# Mutating a minibinder against the ubiquitin-like domain of DNA-DAMAGE INDUCIBLE 1

The target is the ubiquitin-like domain of Arabidopsis thaliana protein DNA-DAMAGE INDUCIBLE 1.

Target sequence: MRITVMTAGEQIITLDVDSQETVENVKALLEVESNVPIQQQQLLYNGNEMGNSDKLSALGVKDDDLLMMMVSNASS

Starting binder: SKAEAEELKRRIAAIIFEFLREIRGAKKKDSERLYKEYRNKASDLMARLIKVLGTTRIVNQFKAFFEFLYQRYLALN

Folding the sequences together gives this model.
């Protein structure tokens, strides 16, 4: 399935992932594309933070859905 | 069209991230006005996106993100 991730850097990243993919693995892909370390990524779906061990399908993420990436402070 | 939908998503996202940047430097007394200003700025694009997509699904996701950011700002300030 295809998802669109809107990043805090005004980047728009489209990923093609399996619905059984974990949020942690999605963050790993986003680290490559955005240069934001996984530890600083906060992914949101429908206004709720996504847990690293959650699967996209378990959160109800569907094809063409929108995720938002927030960046937490790197020094904290 | 699909190209139009992608452009509208990009423009809405840009407004949301600009709001995030502006609200960080705003005084608390100005925050509601800024939220309304940016919400209003995005509202026409959201209406267009609904017409292009034939559903409110993605616009509702954008609205949830807008609300989350504003509520997060209020909680921190």

Nothing here is measured: the structures are predicted, and the binding outcomes are computed from them.

## 1. R21D/R57Q

The predicted effect of R21D/R57Q is neutral, so the starting design remains the parent sequence. In binder helix 1, Arg21 only grazes target Glu10, leaving little to lose. In helix 3, Arg57 hydrogen-bonds to target Tyr45, forms a salt bridge with target Asp65 and lies against target Lys62. Gln57 just hydrogen-bonds to that aspartate, but relief from repulsion by the lysine may offset the loss.

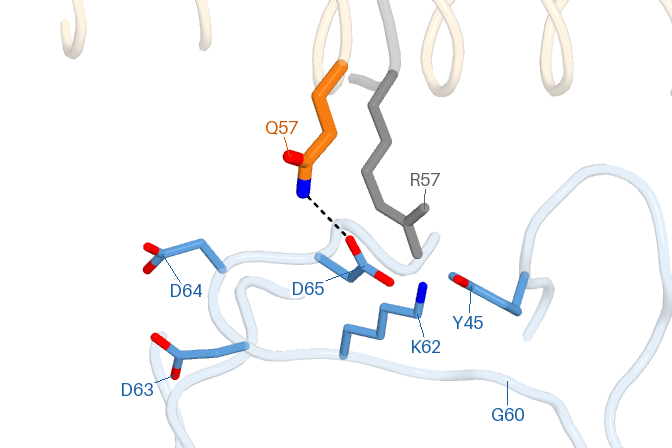
R57Q, with the old side chain in gray, the new one in orange, and target residues including Tyr45, Lys62 and Asp65 in blue. These views use one predicted model apiece and draw its polar contacts as dashes; the text goes by what most predictions agree on, which may be fewer bonds.

## 2. R57I/L69Y

R57I/L69Y is much less likely to bind, by the model, and cannot be placed reliably. Isoleucine cannot reproduce the polar bonds of binder Arg57, and tyrosine may be too bulky where binder Leu69 meets target Met70. Either could be responsible.

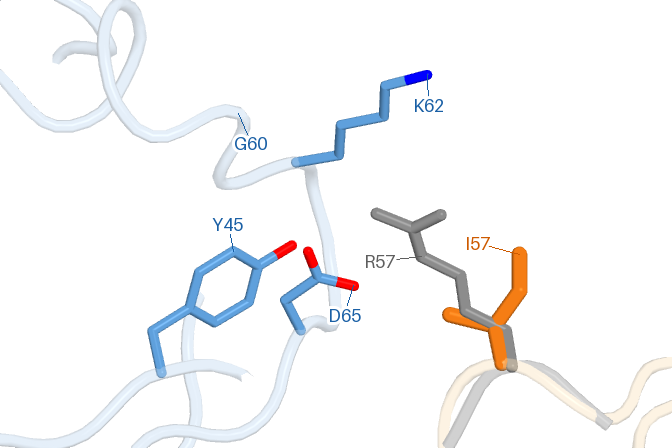
R57I overlaid on the parent's pose, near target Tyr45, Lys62 and Asp65.

## 3. R10W/F17M

R10W/F17M is predicted to bind more weakly. Binder position 10 touches target Ile12 with either side chain. Binder Phe17 covers target Met6, Thr7, Ala8 and Met68, whereas Met17 reaches target Met6 and Glu10. Losing the ring's broad nonpolar face is a plausible cause.

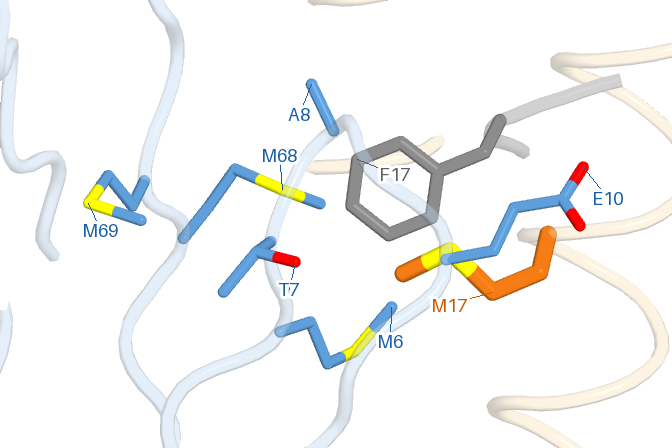
F17M beside target Met6, Thr7, Ala8, Glu10 and Met68.

## 4. F17E/F62W

F17E/F62W has a strongly negative predicted effect, and no convincing complex emerges. Binder Glu17 would bring a charge onto a largely nonpolar patch, while tryptophan may crowd the spot where binder Phe62 rests on target Met6 and Leu66.

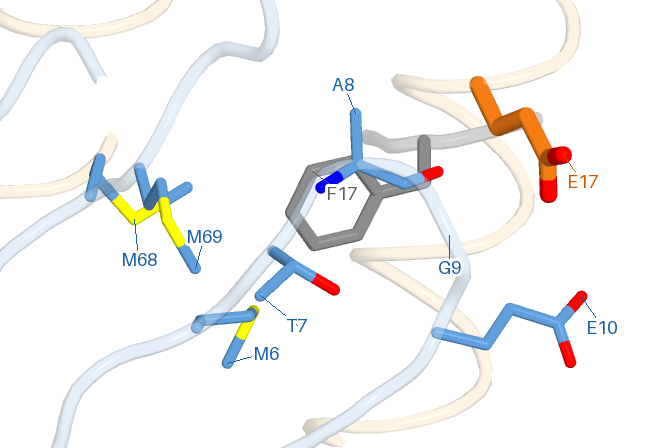
F17E with target Met6, Ala8, Glu10 and Met68.

## 5. F17V/F62Q

F17V/F62Q is expected to be a far weaker binder, with an uncertain position on the target. Both original rings contact target Met6. A short valine and a polar glutamine probably leave that methionine poorly covered.

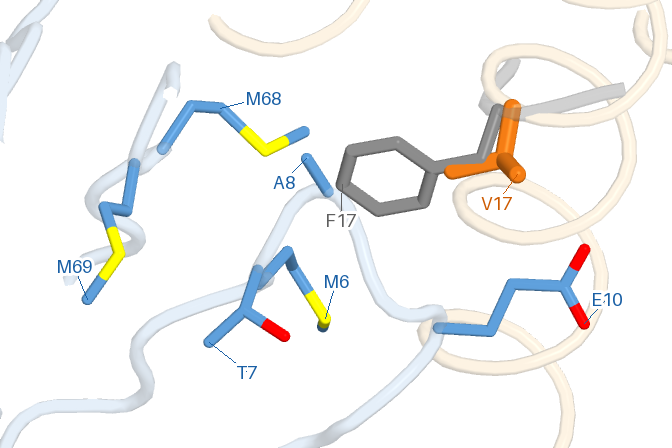
F17V superimposed on the parent's pose, beside target Met6, Ala8 and Met68.

## 6. R57N/F68K

The model finds R57N/F68K much less likely to bind and gives it no dependable placement. Binder Asn57 may be too short to reach target Asp65, and lysine puts a charge where binder Phe68 covers the hydrophobic target Leu44.

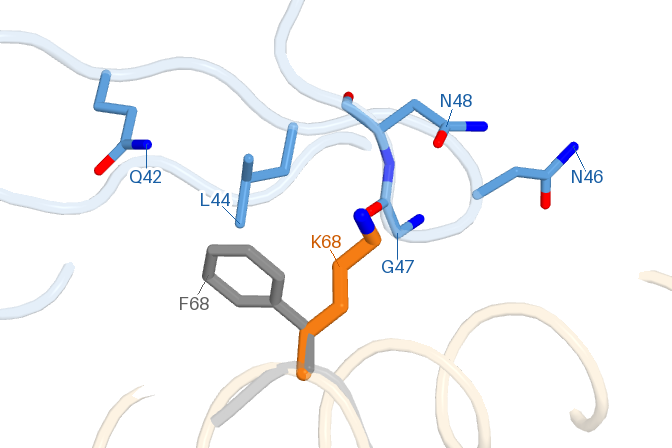
F68K laid onto the parent's pose, near target Gln42, Leu44 and Asn46.

## 7. I58F/F68L

For I58F/F68L, the predicted effect is negative. Binder Ile58 hardly reaches the target, while Phe58 sits against target Thr4 and Leu66. Binder position 68 trades target Leu44 for Met70, and binder Ile16 picks up target Met6. Uncovering target Leu44 may outweigh the added packing.

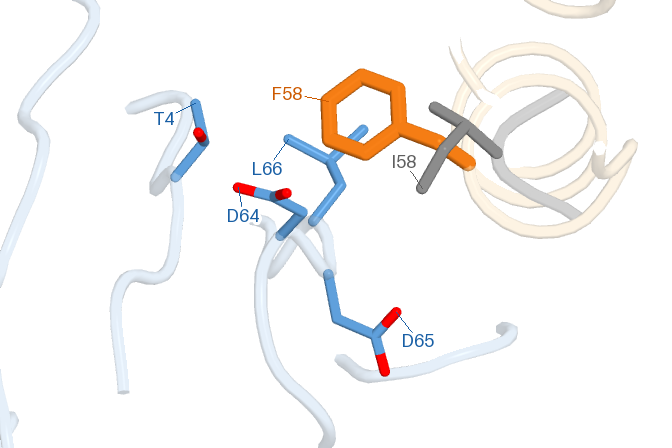
I58F next to target Thr4, Asp64, Asp65 and Leu66.

## 8. A64G/F65L

A64G/F65L is predicted to bind about as well as the parent sequence, which is kept. Binder Gly64 gives up target Asn46, and binder Phe17 loses target Thr7 and Ala8. Binder position 65 keeps target Met68 and exchanges target Leu44 for Met6 and Leu66, suggesting that an aliphatic side chain can serve here.

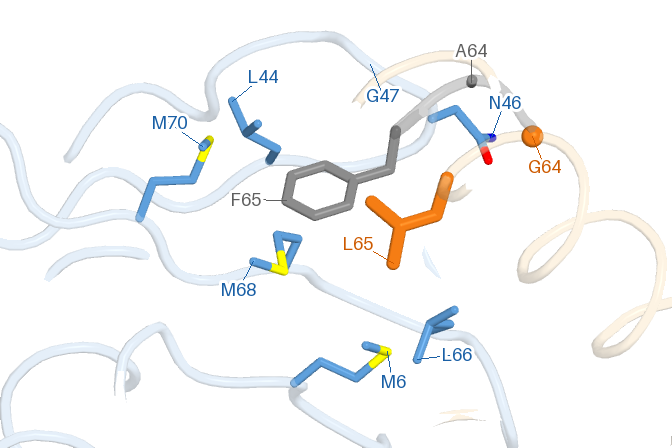
A64G and F65L among target Met6, Leu44, Asn46, Leu66 and Met68.

## 9. A13D/Q61A

A13D/Q61A is predicted to bind far more weakly, and the model settles on no clear arrangement. Alanine cannot make the hydrogen bonds from binder Gln61 to target Asp65 and the target Leu66 backbone. Binder Ala13 touches target Met6, so aspartate there could also mean burying a charge.

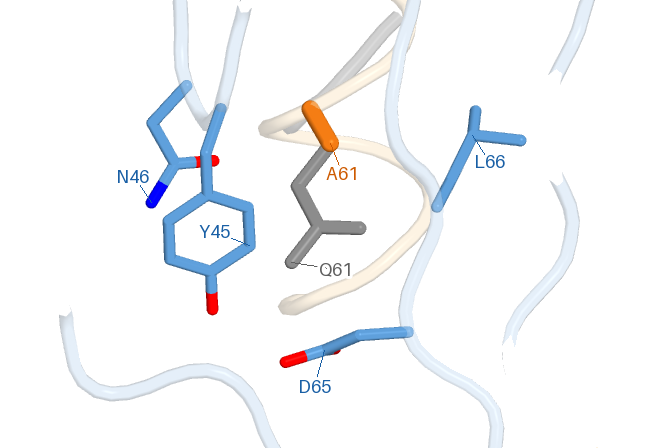
Q61A facing target Tyr45, Asn46, Asp65 and Leu66.

## 10. R10E/R57Q

With R10E/R57Q, the predicted effect is strongly negative, and the binder's placement is unreliable. R57Q is tolerated in mutant 1, albeit with another partner, so suspicion falls on R10E. Binder Arg10 lies against target Ile12, and a shorter, acidic side chain may suit that spot poorly.

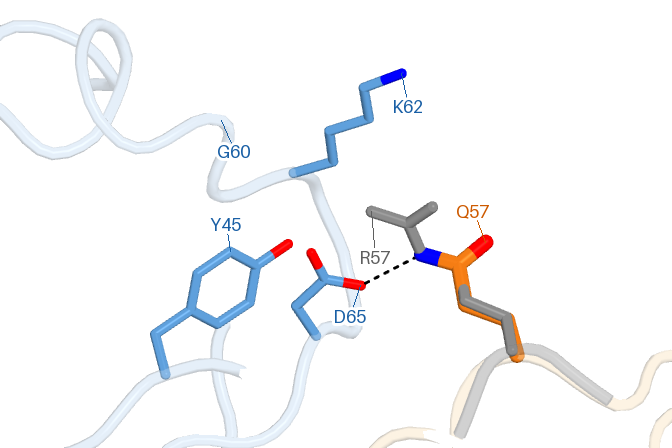
R57Q near target Tyr45, Gly60, Lys62 and Asp65.

## 11. F17I/Q61N

F17I/Q61N is expected to be a much weaker binder. Binder Ile17 touches only target Glu10, abandoning the patch around target Met6. Binder Asn61 keeps the backbone hydrogen bond to target Leu66 and touches target Tyr45, but loses the bond to target Asp65. Both conservative-looking mutations shorten a side chain, so reach probably matters.

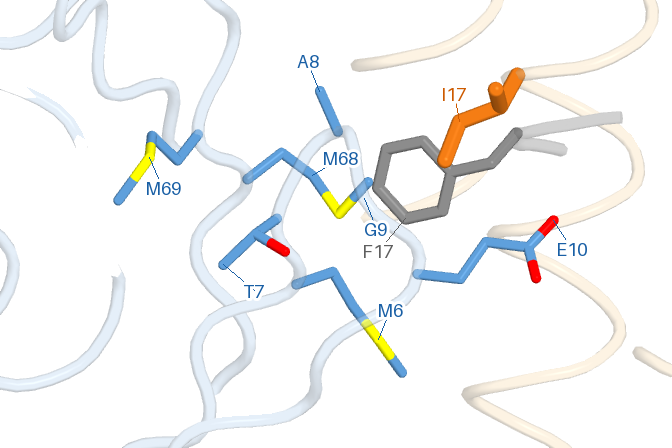
F17I alongside target Met6, Ala8, Glu10 and Met68.

## 12. A13F/F68Y

A13F/F68Y is predicted to bind more tightly and becomes the parent sequence. Where binder Ala13 meets only target Met6, Phe13 spans target Thr4, Met6, Ile12 and Leu66. Binder Tyr68 keeps target Leu44 and adds target Met68 and Met70. Both appear to bury more nonpolar surface, so neither gets sole credit.

Helix 1 adjusts too. Binder Phe17 leaves target Thr7 and Ala8 and takes over target Ile12 from binder Arg10, while binder Ile16 and Arg21 settle against target Met6 and Glu10, respectively.

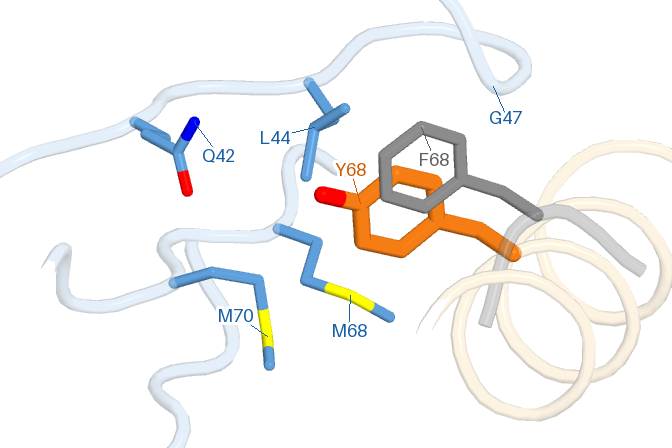
F68Y with target Gln42, Leu44, Met68 and Met70.

## 13. F62W/A64Q

Compared with the new parent sequence, F62W/A64Q is far less likely to bind, by the model, and yields no trustworthy complex. Binder Phe62 contacts target Leu66 and binder Ala64 contacts target Asn46, and larger residues may not fit. F62W also appears in mutant 4, but never alone.

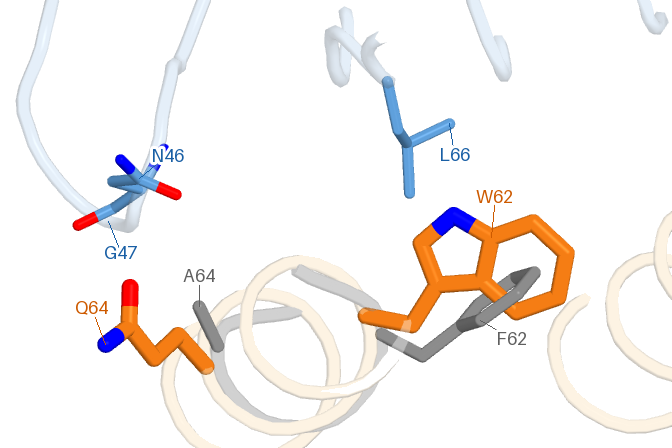
F62W and A64Q near target Asn46, Gly47 and Leu66.

## 14. F17P/R21M

The predicted effect of F17P/R21M is strongly negative. Neither new residue holds a contact, so the binder loses Phe17's packing against target Met6, Glu10 and Ile12, along with its Arg21 salt bridge to target Glu10. Proline may also distort helix 1, which could explain why binder Arg24 loses its hydrogen bond to the target Ala8 backbone.

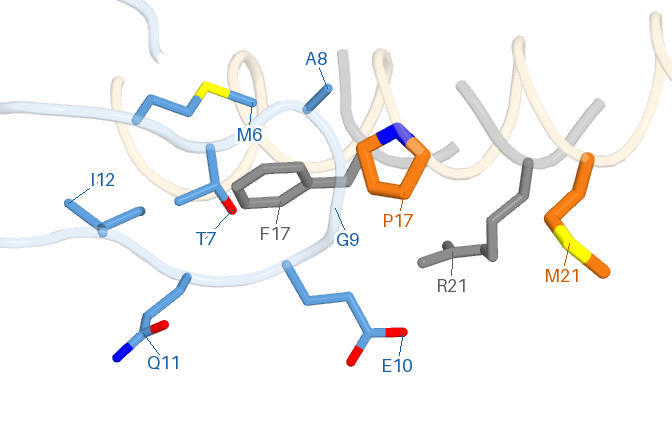
F17P and R21M beside target Met6, Ala8, Glu10 and Ile12.

## 15. R21L/I58L

R21L/I58L is expected to be a weaker binder. Binder position 58 still touches target Leu66, but binder Leu21 cannot pair with target Glu10, and binder Phe17 slips from target Met6 and Ile12 toward Ala8. Binder Arg21 may matter more than in mutant 1 because it now forms a salt bridge.

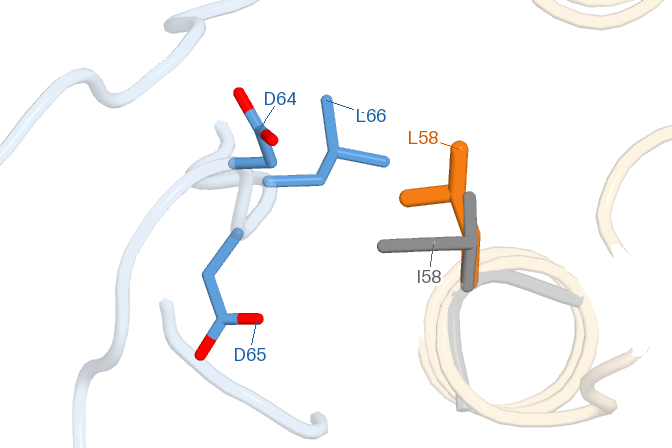
I58L next to target Asp64, Asp65 and Leu66.

## 16. F65M/L69I

F65M/L69I has a positive predicted effect and is carried forward. Binder Met65 retains the phenylalanine's contacts with target Met6, Leu66 and Met68, but not Leu67. Binder Ile69 keeps target Met68 and drops Met70. These contacts do not explain the gain, though a flexible methionine might fit with less strain.

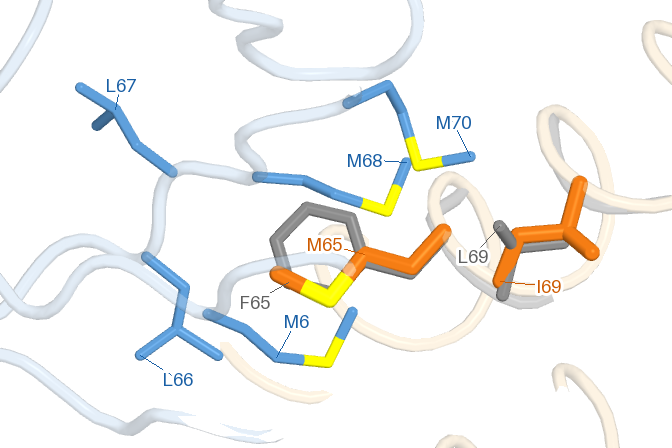
F65M and L69I among target Met6, Leu66, Leu67, Met68 and Met70.

## The final design and what the predictions favor

The best design overall is mutant 16, which carries A13F/F65M/F68Y/L69I and is predicted to bind far more tightly than the start.

Final sequence: SKAEAEELKRRIFAIIFEFLREIRGAKKKDSERLYKEYRNKASDLMARLIKVLGTTRIVNQFKAMFEYIYQRYLALN

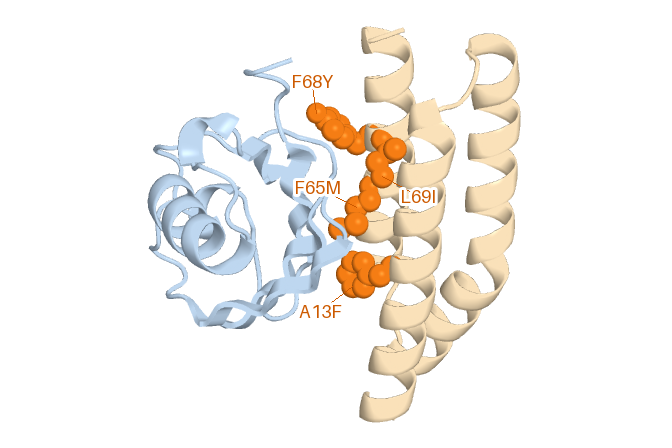
The final complex, with the target in pale blue, the binder in pale orange and the side chains that differ from the start as orange spheres.

The predictions favor broad hydrophobic coverage of target Met6, Ile12, Leu44, Leu66, Met68 and Met70. The binder supplies it with aromatic rings at positions 13, 17, 62 and 68, supported by nonaromatic hydrophobic residues at 16, 58, 65 and 69.

Around that patch, they favor long polar side chains: binder Arg21 for target Glu10, binder Arg57 for target Tyr45 and Asp65, and binder Gln61 for target Asp65 and the Leu66 backbone. Glutamine can be tolerated at binder position 57.

The warnings are inferences, since every mutant changes two residues. In the binder, avoid replacing Phe17 or Phe62, shortening Gln61, removing Arg21 once it forms its salt bridge, or putting proline in a contact helix. Acidic residues at 10, 13 or 17 and lysine at 68, all facing nonpolar surface, also appear only in mutants predicted to bind far more weakly.